Nanobody design against a CENP-V/GFA domain

A lone tryptophan lies on a strand of the binding site, among cysteines, hydrophobic side chains and polar loops. The target is a CENP-V/GFA domain-containing protein from Alphaproteobacteria, and the binder is a nanobody. All structures and binding effects here come from computation rather than experiment.

Target sequence: MTDARCSCGALALSLAGPPALVAACHCIDCQRRTGAPFGVGAFYPTDTVAISGRPKEFVRDGGSGAKVRNYFCPDCGSTVYWRADRLPAMIGVAVGAIADPKFRPPAMSVFEQSKHVWVEITDAEHFEQGSAAKASR

Starting nanobody: QVQLVESGGGLVQPGGSLRLSCAASGFTLRSNIMTWVRQAPGKGPEWIAVIFPEGMTTRTDSTKGRFTISRDNAKNTLYLQMTSLKPEDTALYYCAKLQYFTFDIEYRGPGTQVTVSS

Numbering is sequential along each chain, with no antibody scheme. Mutations are always in the binder, and each variant is built on and compared with the baseline, the best design so far.

Problem. What does Q99G/F101L/T102D in CDR3 do?

Solution. It is predicted to destabilize the complex and is dropped. Binder F101 fills a pocket including target A23, C25, F43 and W82, whereas leucine makes only glancing contact and loses the backbone hydrogen bond to W82. D102 trades target V68 for a bond to G63, G99 makes no steady contact, and the binder shifts.

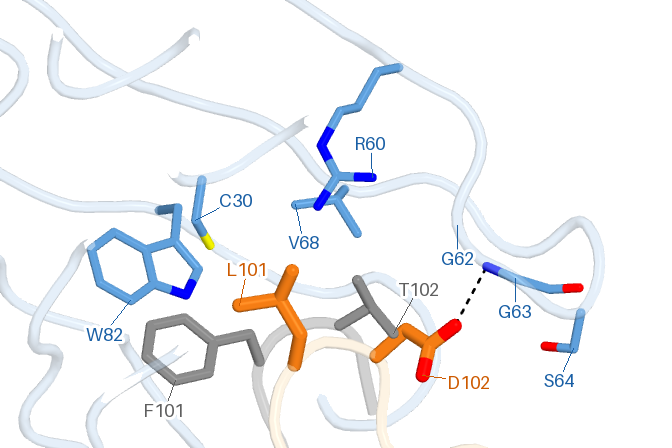
F101L/T102D near target C30, G63, V68 and W82, with old side chains gray, new ones orange and target residues blue. In every panel, a dashed line is a polar contact in that particular model; a bond that most other predictions lack is treated as absent in the text.

Problem. How does M56W/K97Q, spanning CDR2 and CDR3, fare?

Solution. Computed binding goes up, making this the baseline. Tryptophan covers target A20, P45 and M90 as methionine does, and glutamine keeps the hydrogen bond to target S131. These unchanged contacts do not explain the gain, though binder V2 and N32 newly reach target A133 and A132, respectively.

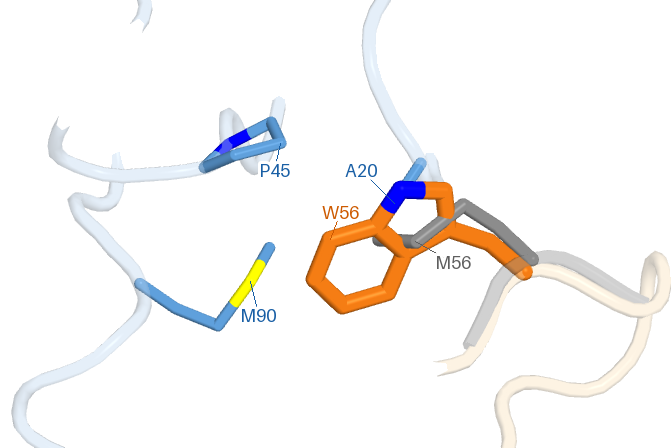
M56W beside target A20, P45 and M90.

Problem. What follows from F27M/F52W/P53V in CDR1 and CDR2?

Solution. The modelled interaction gets much weaker, so the baseline stays. M27 lets go of target A133, the bulkier W52 exchanges target A20 for F43, and V53 still meets target M108. Binder F103 also loses target M90, so the disturbance may spread to CDR3.

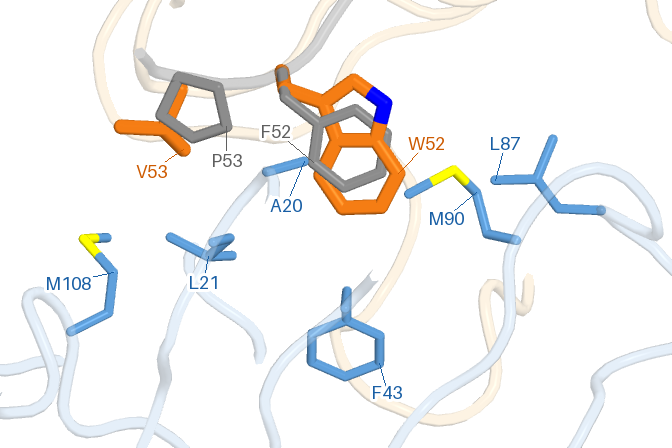
F52W/P53V with target A20, F43, M90 and M108.

Problem. Where does W56M/T58V/F101K, in CDR2 and CDR3, rank?

Solution. It ranks about level and is not kept. K101 retains only target C30 and W82 from the pocket and brings its positive charge near target R33 and R60. V58 gains hydrophobic contact with target P45 and M90, while M56 trades M90 for P18. Gains in CDR2 may offset a poorer pocket fit.

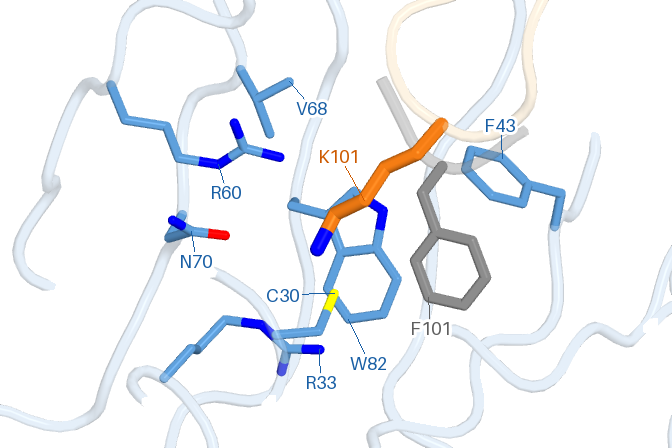
F101K among target C30, R33, R60 and W82.

Problem. What is the effect of P53I/Y100F/F101I in the same loops?

Solution. Computed binding goes down sharply, and the variant is discarded. I53 adds target L21, and F100 keeps tyrosine's contacts while adding target F127. I101, however, loses much of the target pocket, including A23, C30 and W82. A branched side chain probably replaces the flat ring poorly.

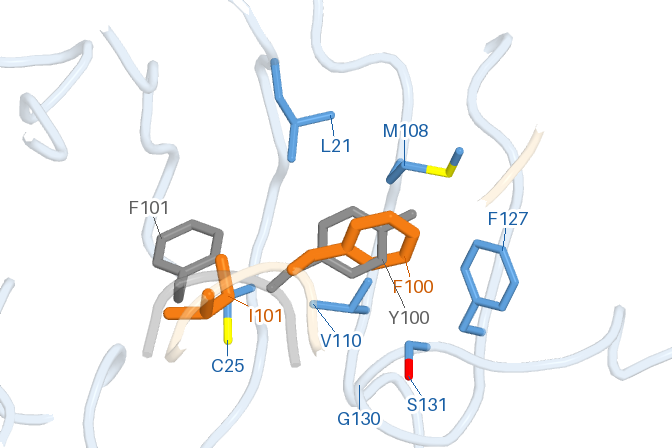
Y100F/F101I near target C25, M108, V110 and F127.

Problem. How does T58L/T102H/D104E, also in CDR2 and CDR3, compare?

Solution. It is predicted to stabilize the complex and becomes the baseline. Where threonine only grazes target A89, L58 lies against P45, A89 and M90. H102 leaves target V68 for C25, C27 and F111 and hydrogen-bonds to R60. E104 preserves the bonds to target S64. Fuller packing plausibly helps, but no mutation is isolated.

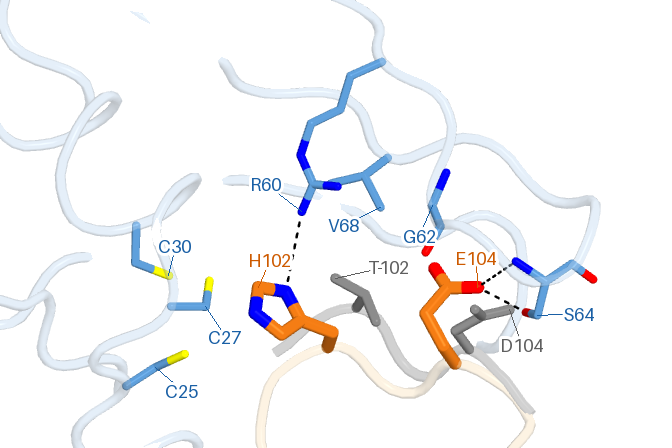
T102H/D104E with target C25, C27, R60 and S64.

Problem. What happens with Q99R/H102T/E104D in CDR3?

Solution. This is expected to be a weaker binder and is set aside. R99 keeps glutamine's contacts with target F111 and G130, and D104 still bonds to target S64. T102 falls back to target V68, giving up the cysteines and the R60 bond, a likely cost.

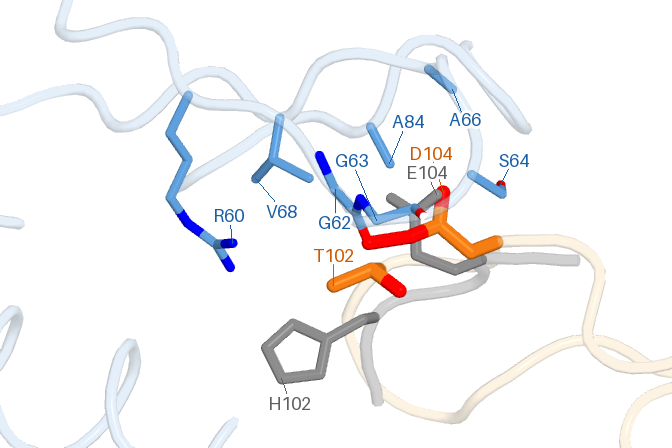
H102T/E104D near target R60, G63, S64 and V68.

Problem. What does W56S/L98F/Y100A do across CDR2 and CDR3?

Solution. The variant ranks lower, leaving the baseline in place. Little S56 merely brushes target A20. A100 keeps its backbone bond to target G130 but loses V110, F127, S131 and the bond to A132. F98 gains target L87, apparently too little to repay the removal of both aromatic side chains.

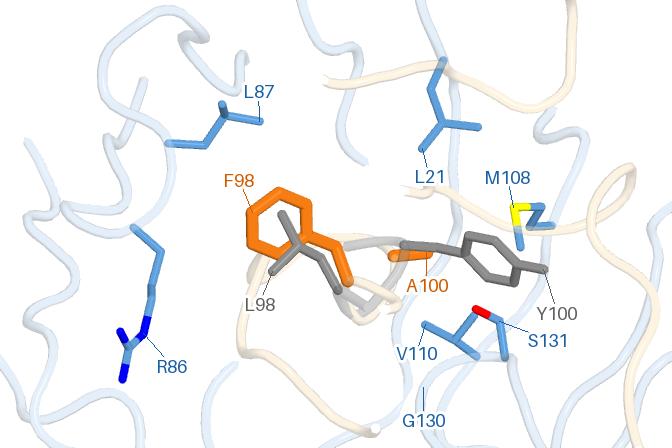
L98F/Y100A beside target L87, M108, V110 and G130.

Problem. How does N32F/F52Y/L58Y in CDR1 and CDR2 turn out?

Solution. It is predicted to destabilize the complex greatly and is dropped. F32 rests on target F127 and S131, but asparagine's hydrogen bond to the A133 backbone disappears. Y52 adds target A20, while Y58 loses target P45 and M90. The larger side chains may seat these loops less well.

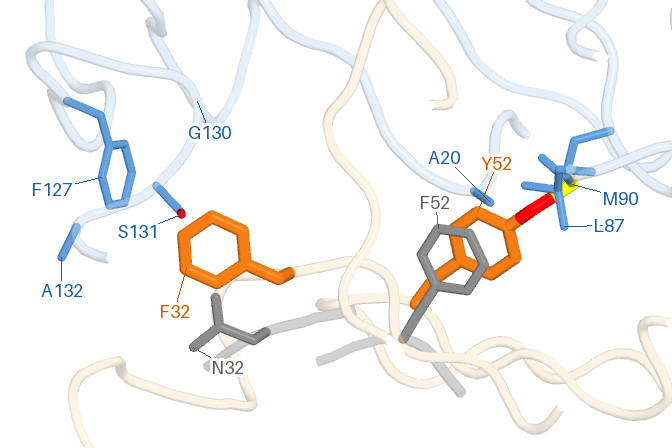
N32F/F52Y with target A20, M90, F127 and S131.

Problem. What comes of Y100H/H102W/F103L within CDR3?

Solution. The modelled interaction becomes far weaker, and the baseline holds. H100 lacks tyrosine's bond to target A132. W102 reaches target V68 and W82 but no longer hydrogen-bonds to R60, and L103 loses target F43 and M90 while gaining A84. Any of these losses could contribute.

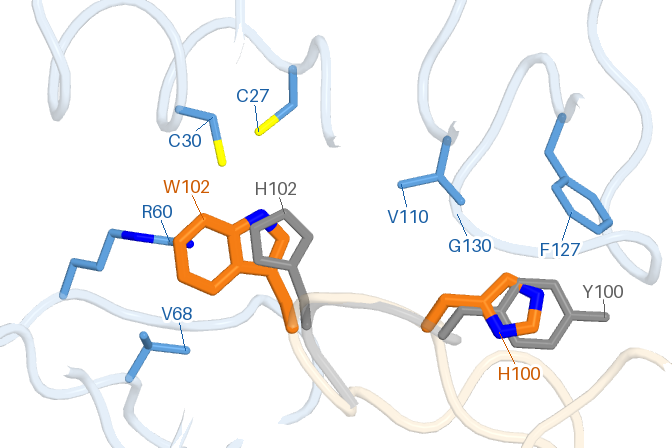
Y100H/H102W among target R60, V68, V110 and F127.

Problem. Does I33V/Q99D, in CDR1 and CDR3, alter computed binding?

Solution. It stays about the same, so the pair is not adopted. Valine, like isoleucine, only skims target L21, and aspartate meets target F111 and G130 as glutamine does. Both positions seem to tolerate a slightly shorter side chain.

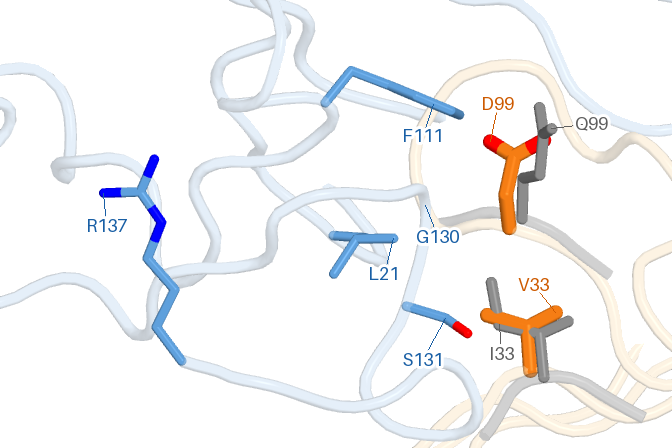
I33V/Q99D near target L21, F111 and G130.

Problem. Where does the CDR3 variant L98I/Y100Q/F101W rank?

Solution. It ranks far lower and is discarded. W101 keeps the pocket contacts and adds target V40, and the I98 backbone bonds to target S131. Q100 also bonds to S131 but loses target F127 and the bonds to G130 and A132. Losing tyrosine is a plausible cause, though tryptophan's bulk may matter too.

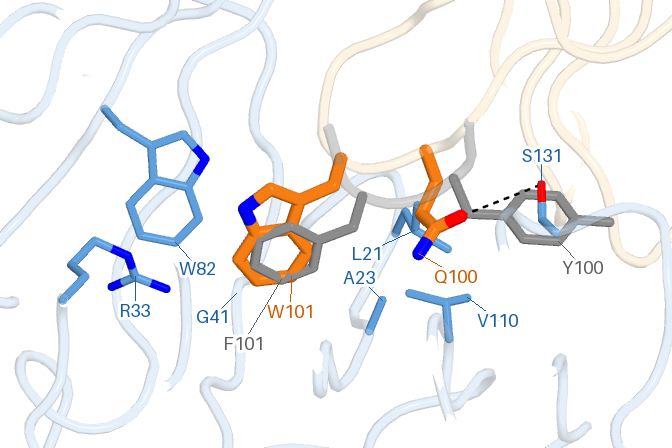
Y100Q/F101W with target A23, W82, V110 and S131.

Problem. What does I33V/W56M/Q99D, with a mutation in each CDR, produce?

Solution. The modelled interaction gets stronger, and this becomes the baseline. V33 and D99 keep their predecessors' contacts, while M56 holds target A20 and P45 but releases M90. Since I33V/Q99D alone is neutral, methionine appears to make the difference in this background, although its contacts do not show why.

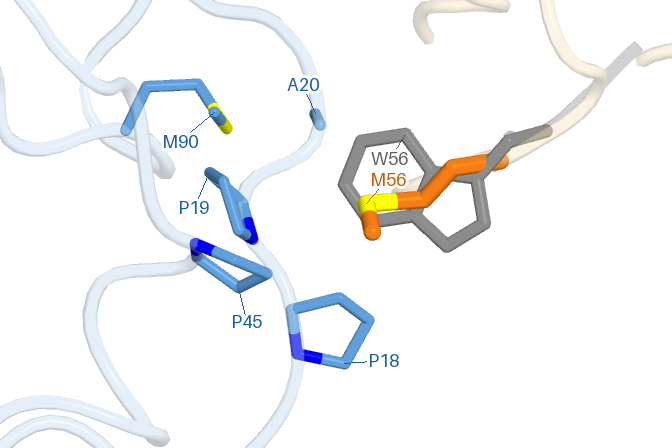
W56M beside target A20, P45 and M90.

Problem. How does L58Y/E106R, in CDR2 and CDR3, behave?

Solution. Computed binding goes down steeply, so neither mutation is kept. Binder E106 touches target G130 and K134 and hydrogen-bonds to S131, whereas arginine touches only A132, perhaps repelled by the lysine. Y58 loses target A89, and the binder moves on the target.

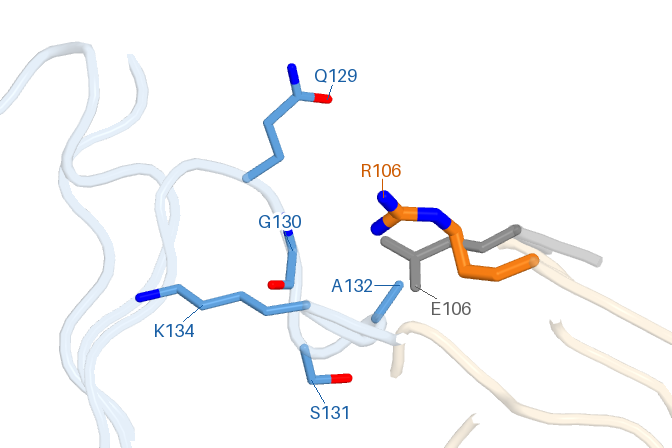
E106R near target G130, S131, A132 and K134.

Problem. What results from M56V/Y100T/F103I in those same loops?

Solution. It is expected to be a much weaker binder and is dropped. V56 loses target P45. T100 bonds to target G130 but misses V110, F127 and A132, and I103 trades target F43 for R86 and M90. These beta-branched side chains probably lack the reach of those they replace.

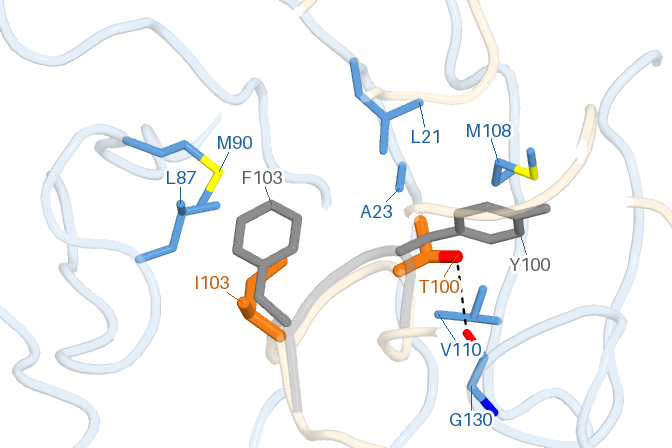
Y100T/F103I with target L87, M90, V110 and G130.

The best design overall carries I33V/T58L/K97Q/Q99D/T102H/D104E, with position 56 back to methionine. It ranks far higher than the start, and its interface is predicted with confidence.

Final nanobody: QVQLVESGGGLVQPGGSLRLSCAASGFTLRSNVMTWVRQAPGKGPEWIAVIFPEGMTLRTDSTKGRFTISRDNAKNTLYLQMTSLKPEDTALYYCAQLDYFHFEIEYRGPGTQVTVSS

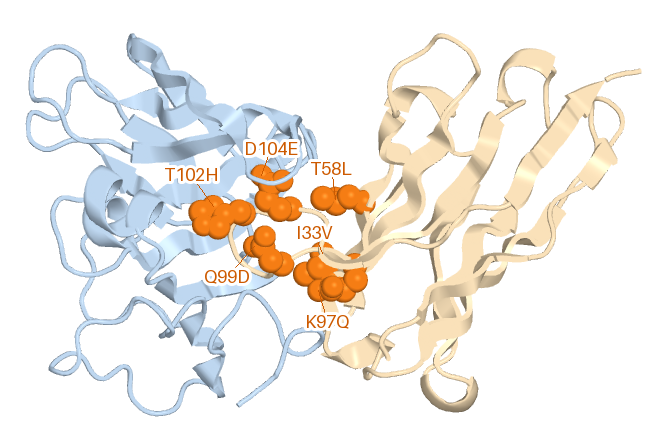
The final complex, with the target pale blue, the binder pale orange and side chains that differ from the start as orange spheres.

The predictions favor an interface carried by an aromatic CDR3. Binder Y100 spans target M108, V110 and F127 and bonds to G130 and A132. F101 fills the pocket at target W82, H102 combines packing with a bond to target R60, and F103 covers target F43 and L87. Acidic side chains suit binder 104, near target S64 and R86, and binder 106, near target K134. In CDR2, methionine at 56 and leucine at 58 suit the hydrophobic patch around target P45.

The predictions disfavor variants that replace Y100 or F103, put tyrosine at 58, enlarge F52 or reverse the charge at 106, and variants replacing F101 at best break even. Because these mutations come in groups, each preference remains an inference.